# Side-chain replacements in a minibinder against a terminase small subunit

## The starting interface

The starting design is an 82-residue helical minibinder directed at the terminase small subunit from Methylobacteriaceae.

Target sequence: MTEPPYYGTAEPLRDFVAECLTQVQFYAGMGVDYAAAKDDTGLTYSTRRAVAALKHGVAILKMLEEKNAADLQAQQLARAEQQGADVALGLRGRDG

Starting binder sequence: SSENLTKQERRNAKEIFLTANLAIAYIMYPEAFSLEDKKELLSVYESLIEKVKNLKIGRKKMPYFKEILKKFKAVIKEHEAQ

Modelled complex:
């Protein structure tokens, strides 16, 4: 397993982390309501769903972190390749 | 509007949209989630479809929910084949 995973762009990953956190908020509020109603079945359901939502949010957050690290590495490699090509061709007059 | 939802019906309507959004995440990033988690979410999602199918919002959005369900089931079947 040496190939980095492909996750697309970072923006959808951020959006899914936020969606998972929204679900944590929803189930937590639901759980408070069930606790007030002394409904232990509903409390168990909502608590377990909140934990699952948070677990998923963390998994997506890890993918975002890996994507950002891969993008930084690709940017650094592209700069090195550009510098090498400029030297090899003797083209030093281009200002960036 | 003369149509009012009960508190539980409003809860179910919110929950199915949130559950559909999570199913979309499973479709987009299938490697990030266990087969057990996928099957659990499928059970929750199918239960919610039944709870909302007779509501106005459920009938209006049923094609959307069912399209997501179809794709999500395909992801589960692909995972089971590994």
């Amino acid at each position: 397993m040496t190939e980095p995973p492909y996750y697309g762009t970072a923006e959808p990953l951020r959006d899914f982390v936020a969606e998972c956190l929204t679900q944590v908020q929803f189930y937590a509020g639901m759980g408070v309501d069930y606790a007030a109603a002394k409904d232990d079945t509903g409390l168990t359901y909502s608590t377990r769903r909140a934990v699952a939502a948070l677990k998923h949010g963390v998994a997506i957050l890890k993918m975002l972190e890996e994507k950002n690290a891969a993008d930084l590495q690709a940017q650094q490699l592209a700069r090195a390749e550009q510098q090498g090509a400029d030297v090899a061709l003797g083209l030093r007059g281009r200002d960036g | 509007s003369s149509e009012n939802l009960t508190k539980q019906e409003r809860r179910n309507a919110k929950e199915i949209f949130l559950t559909a959004n999570l199913a979309i995440a499973y479709i987009m990033y299938p490697e990030a989630f266990s087969l057990e988690d996928k099957k659990e979410l499928l059970s929750v999602y199918e239960s919610l479809i039944e709870k909302v199918k007779n509501l106005k919002i459920g009938r209006k959005k049923m094609p959307y929910f069912k399209e997501i369900l179809k794709k999500f089931k395909a992801v589960i079947k692909e995972h089971e084949a590994q």

All structures and binding outcomes described here are computational predictions, not measurements.

Binder helix 1 supplies most of the interface, running from target F26, Y27 and Y45, past E19, Q23 and H56, to F16. The following loop rests against target L13, F16, H56, I60 and M63, while helix 2 presents acidic side chains to target R49 and K55. Each trial modifies the parent sequence, meaning the best design up to that point.

## The loop and helix 2

Trial 1 combines Y29H and D37E, and with both in place the binder is predicted to hold the target more loosely. Binder Y29 lies against target L13, F16 and M63, whereas the smaller histidine reaches only F16. In helix 2, E37 retains the charge of D37 but loses its salt bridge to target K55 and its contact with H56. Either loss could be responsible, and neither replacement is kept.

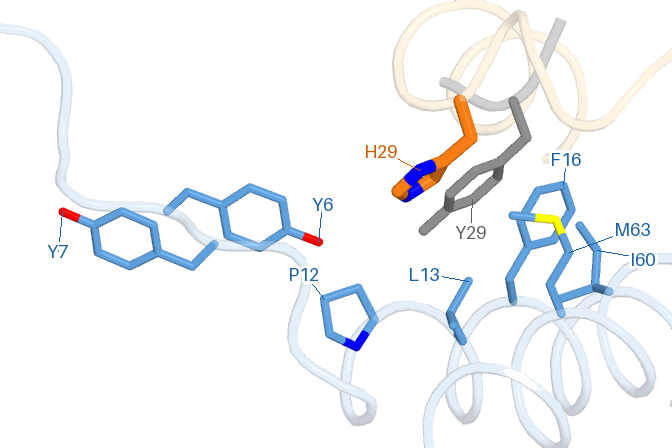
Y29H near target L13, F16 and M63, with the old side chain in gray, the new one in orange and target residues in blue. Here and below, any dashes link polar atoms that lie close in one sampled model; the text goes by what most predictions agree on, which may be fewer bonds.

Under L41E, in trial 2, predicted affinity goes up. The leucine in helix 2 only grazes target R49, while glutamate forms a salt bridge with it. A complementary charge probably makes better use of this position, and L41E enters the parent sequence.

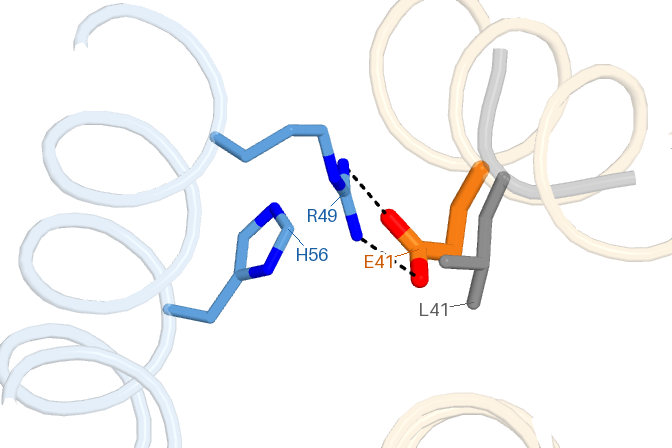
L41E beside target R49 and H56.

## Helix 1 and the adjoining loop

Trial 3 examines M28F, and the computed result is parity with the parent sequence. Both side chains meet target F16 from the end of helix 1, so an aromatic ring apparently adds little. M28 stays.

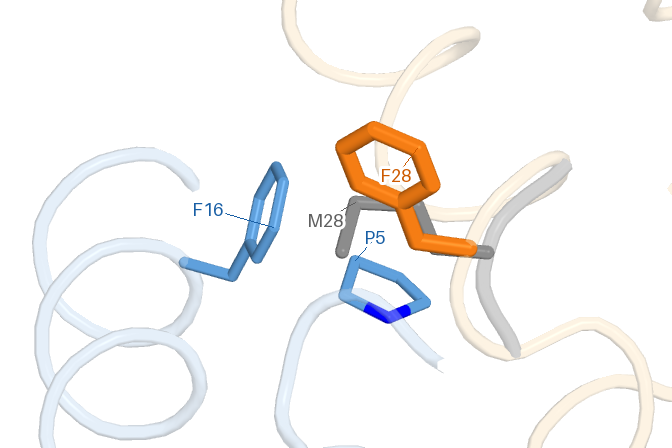
M28F with target P5 and F16.

The T19D replacement in trial 4 seems to hurt predicted binding. Binder T19 sits at the fringe of target Q23, Y27 and R49. Aspartate gains a salt bridge to R49, and binder Y29 and E41 pick up contacts with target Y6 and H56, respectively. These gains do not explain the loss, although crowding another acid near binder E41 may be costly. T19 is retained.

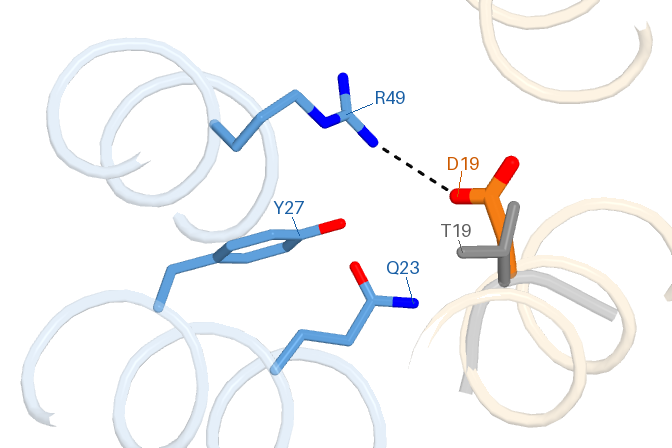
T19D among target Q23, Y27 and R49.

Trial 5 models A25F with Y29M, and the pair appears to impair binding. Binder A25 touches target F16, and phenylalanine extends that reach to I60 and M63. In the loop, however, methionine keeps only target M63, where tyrosine in the parent sequence also covers L13, F16 and I60. The new ring may fail to compensate or may itself fit poorly, and both replacements are dropped.

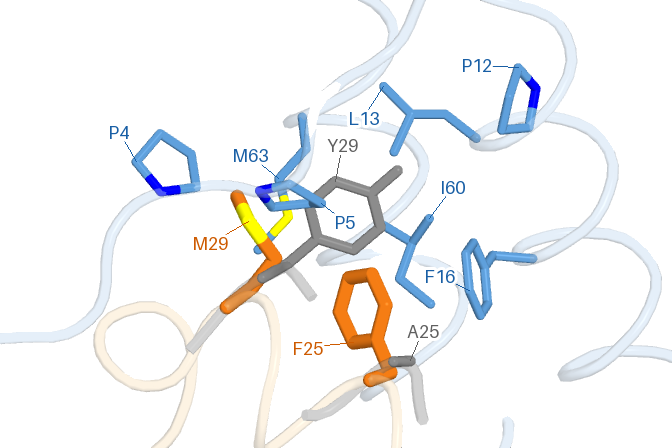
A25F and Y29M facing target L13, F16, I60 and M63.

Once N21M and I24Y are introduced in trial 6, the binder is expected to bind more loosely. Methionine cannot reproduce the hydrogen bond from binder N21 to target E19 and only brushes F16 and E19. Tyrosine at binder position 24 leans on target F16, as isoleucine does. The two effects cannot be separated, and the parent sequence stands.

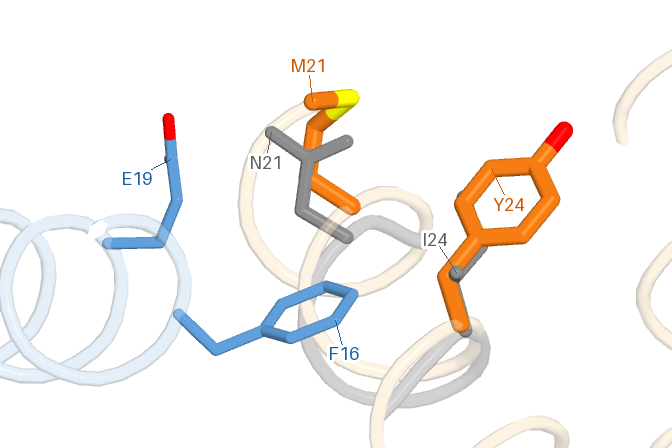
N21M and I24Y alongside target F16 and E19.

Under K14H, in trial 7, modelled affinity holds steady. Lysine and histidine both lie against target F26, which suggests that either a long aliphatic stem or a ring can cover it. K14 remains.

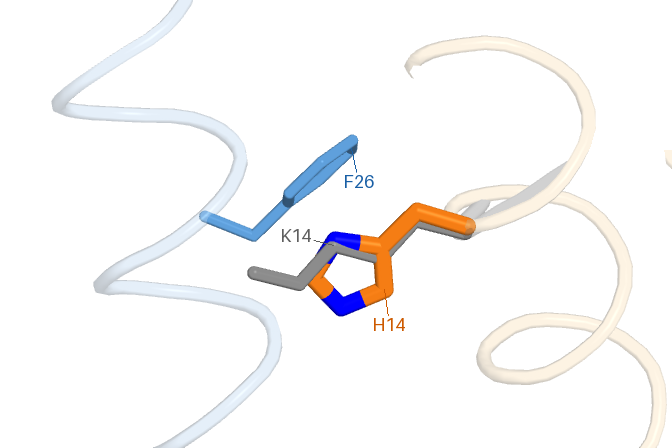
K14H next to target F26.

Trial 8 examines Y29N with I57E, and the result is a predicted loss relative to the parent sequence. The short, polar asparagine gives up the tyrosine's contacts with target L13, F16, I60 and M63, and binder I24 and M28 also disengage from F16. Binder position 57, in helix 3, has no lasting target contact in either form, so the loop replacement is the likelier cause. Neither is carried forward.

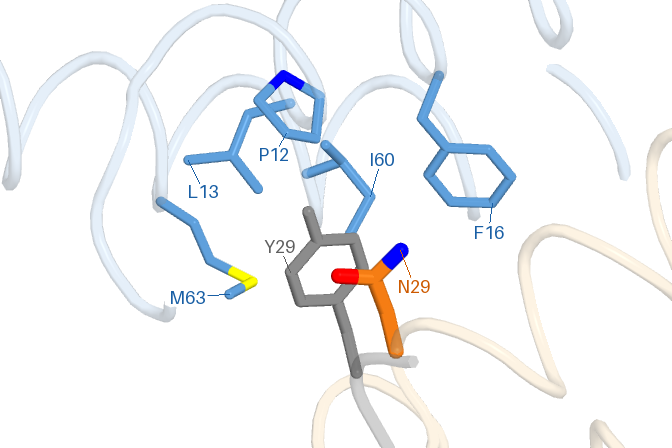
Y29N with target P12, L13, F16, I60 and M63.

The L18G replacement in trial 9 seems to do nothing to computed binding. Binder L18 rests on target Q23 and F26 and makes a backbone hydrogen bond to Q23, whereas glycine has only glancing contact with target E19 and Q23. The contacts do not explain this tolerance, particularly as glycine tends to destabilize helices. L18 is kept.

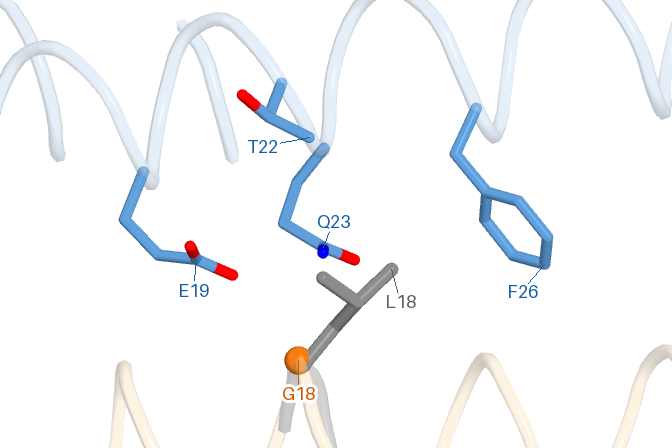
L18G near target E19, T22, Q23 and F26.

Trial 10 models N21H, which appears to leave binding unaffected. Histidine stays against target E19 but lacks the asparagine's hydrogen bond. That bond therefore looks dispensable, and its loss alone is unlikely to account for trial 6. N21 stays.

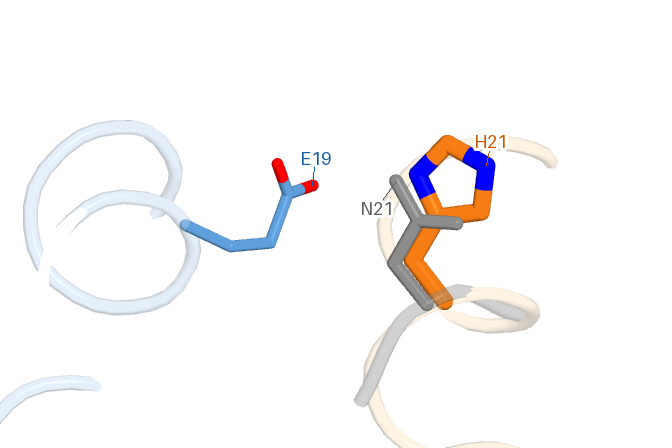
N21H beside target E19.

With E15V in place, in trial 11, the binder is predicted to bind far more loosely. Binder E15 nestles against target F26, Y27 and Y45 and hydrogen bonds to both tyrosines. Valine has neither the reach nor the acceptor atoms to do this, so it plausibly removes an anchor. The variant cannot be placed reliably on the target and is set aside.

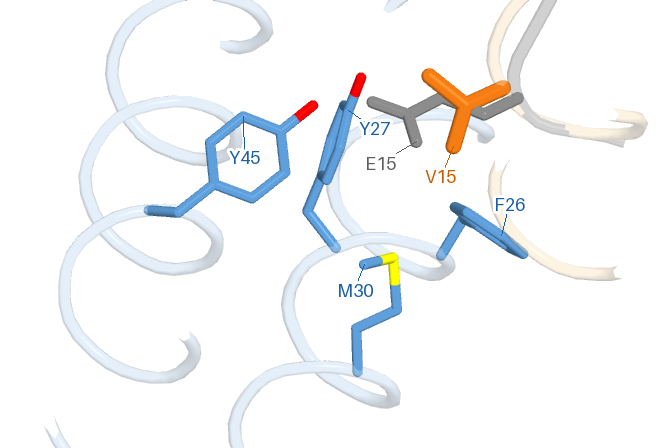
E15V among target F26, Y27, M30 and Y45.

Under T19V and L22M together, in trial 12, predicted affinity goes up. Valine, like threonine, only skims target Q23, Y27 and R49. Methionine preserves the leucine's contact with target H56 and also reaches C20. This added packing by a flexible side chain may underlie the gain, but neither replacement is tested alone. Both join the parent sequence.

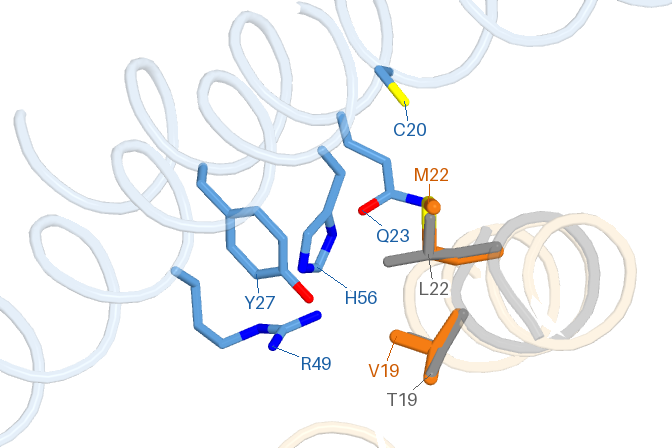
T19V and L22M with target C20, Q23, Y27, R49 and H56.

Trial 13 examines E15S with Y29E, and the computed result is a large loss. No dependable bound arrangement emerges, so the new contacts are unknown. Serine is probably too short to bridge target Y27 and Y45, while glutamate puts a charge where binder Y29 meets the largely nonpolar target residues Y6, L13, F16 and M63. Both may contribute, and both are discarded.

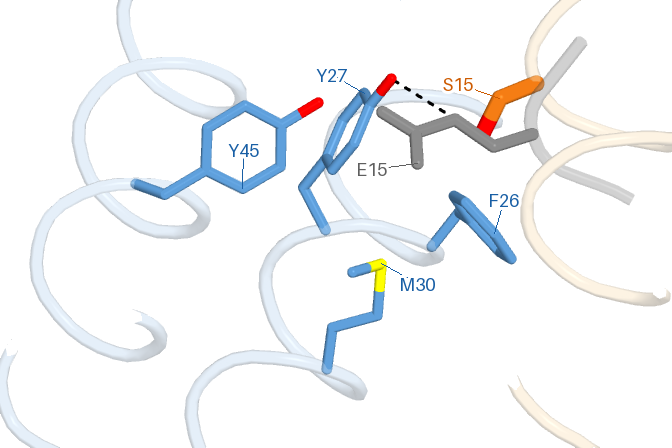
E15S near target F26, Y27, M30 and Y45.

## Helix 3 and the later turns of helix 1

The E78K replacement in trial 14 seems to have no effect on predicted binding. Neither side chain engages the target steadily from this helix 3 position, which probably explains why charge reversal is tolerated. E78 remains.

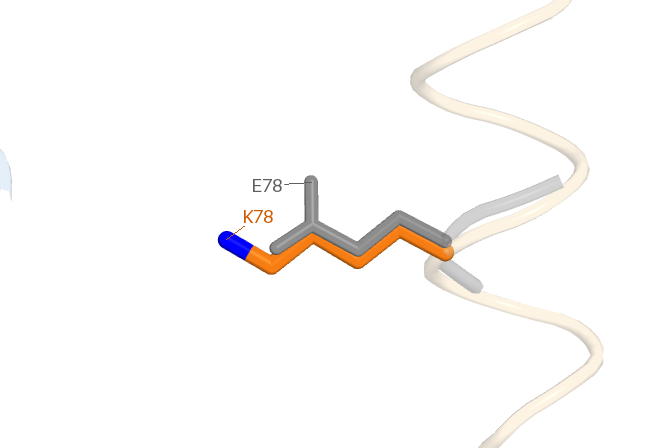
E78K, with no target residue close enough to be drawn.

Trial 15 models M28K with K71E, and binding appears unchanged. Lysine at binder position 28 trades the methionine's packing against target F16 for marginal contact with P12 and F16. Binder position 71, in helix 3, stays out of the interface. As in trial 3, position 28 looks permissive, and the parent sequence is retained.

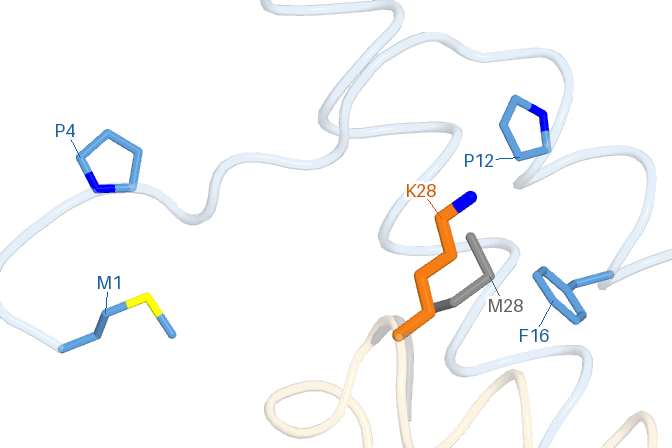
M28K with target M1, P4, P12 and F16.

Once M22I is introduced in trial 16, the binder is expected to bind as before. Isoleucine maintains contact with target C20 and H56 and adds Q23, without evident benefit. More than one hydrophobic shape seems to fit here, and M22 is kept.

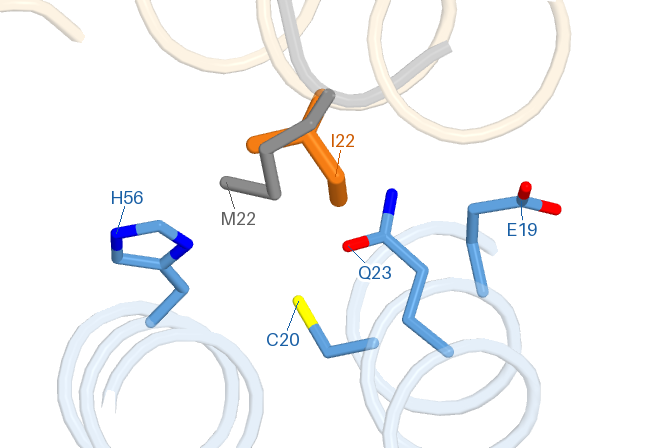
M22I among target E19, C20, Q23 and H56.

Under Y26M, in trial 17, modelled affinity goes up. Binder Y26 both touches target H56 and hydrogen bonds to it, while methionine keeps only the packing. The contacts do not explain the gain, though a slimmer, more flexible side chain may settle more easily against the histidine. Y26M is carried forward.

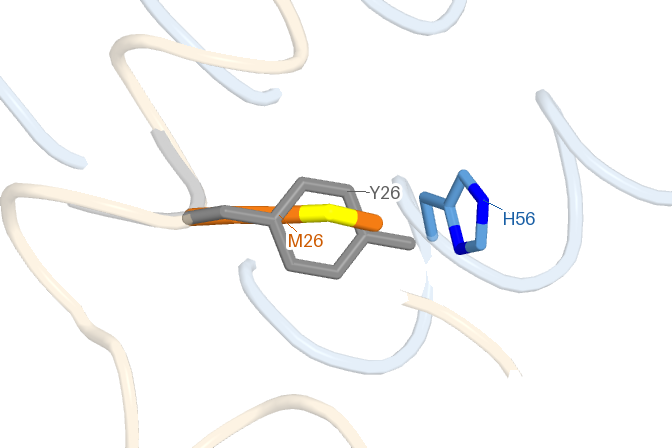
Y26M beside target H56.

## The complete interface

The best design carries T19V, L22M, Y26M and L41E. It ranks far above the starting design in predicted binding, and its interface is modelled with confidence.

Final binder sequence: SSENLTKQERRNAKEIFLVANMAIAMIMYPEAFSLEDKKEELSVYESLIEKVKNLKIGRKKMPYFKEILKKFKAVIKEHEAQ

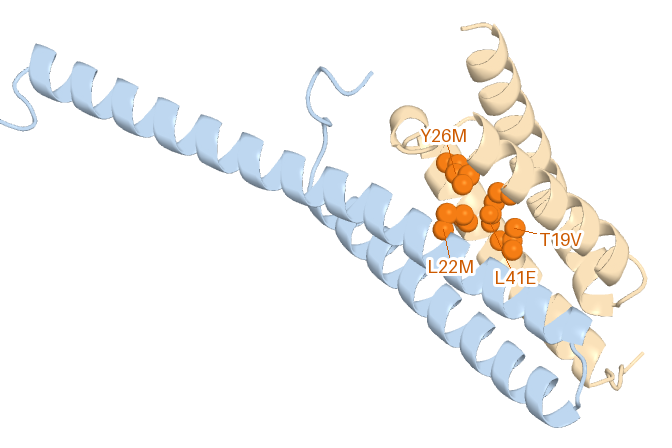
The final complex, with the target in pale blue, the binder in pale orange and side chains that differ from the start as orange spheres.

The predictions favor a glutamate at binder position 15, hydrogen bonded to target Y27 and Y45; both variants lacking it fare far worse. They also favor a large aromatic residue, here tyrosine, at binder position 29 over target L13, F16, I60 and M63, although every replacement there comes with a second change. Between these sites, the preferred designs present methionine or isoleucine at position 22 to target C20 and H56, and methionine at position 26 to H56. In helix 2, binder E41 complements target R49, and the retained binder D37 pairs with target K55.

Binder positions 14, 18, 28, 71 and 78 tolerate the replacements tried, and position 21 accepts histidine. The predictions argue against short side chains at position 15, aspartate at 19 and, less certainly, smaller or charged residues at 29. The combinations that place bulky aromatics at binder position 24 or 25 are also disfavored.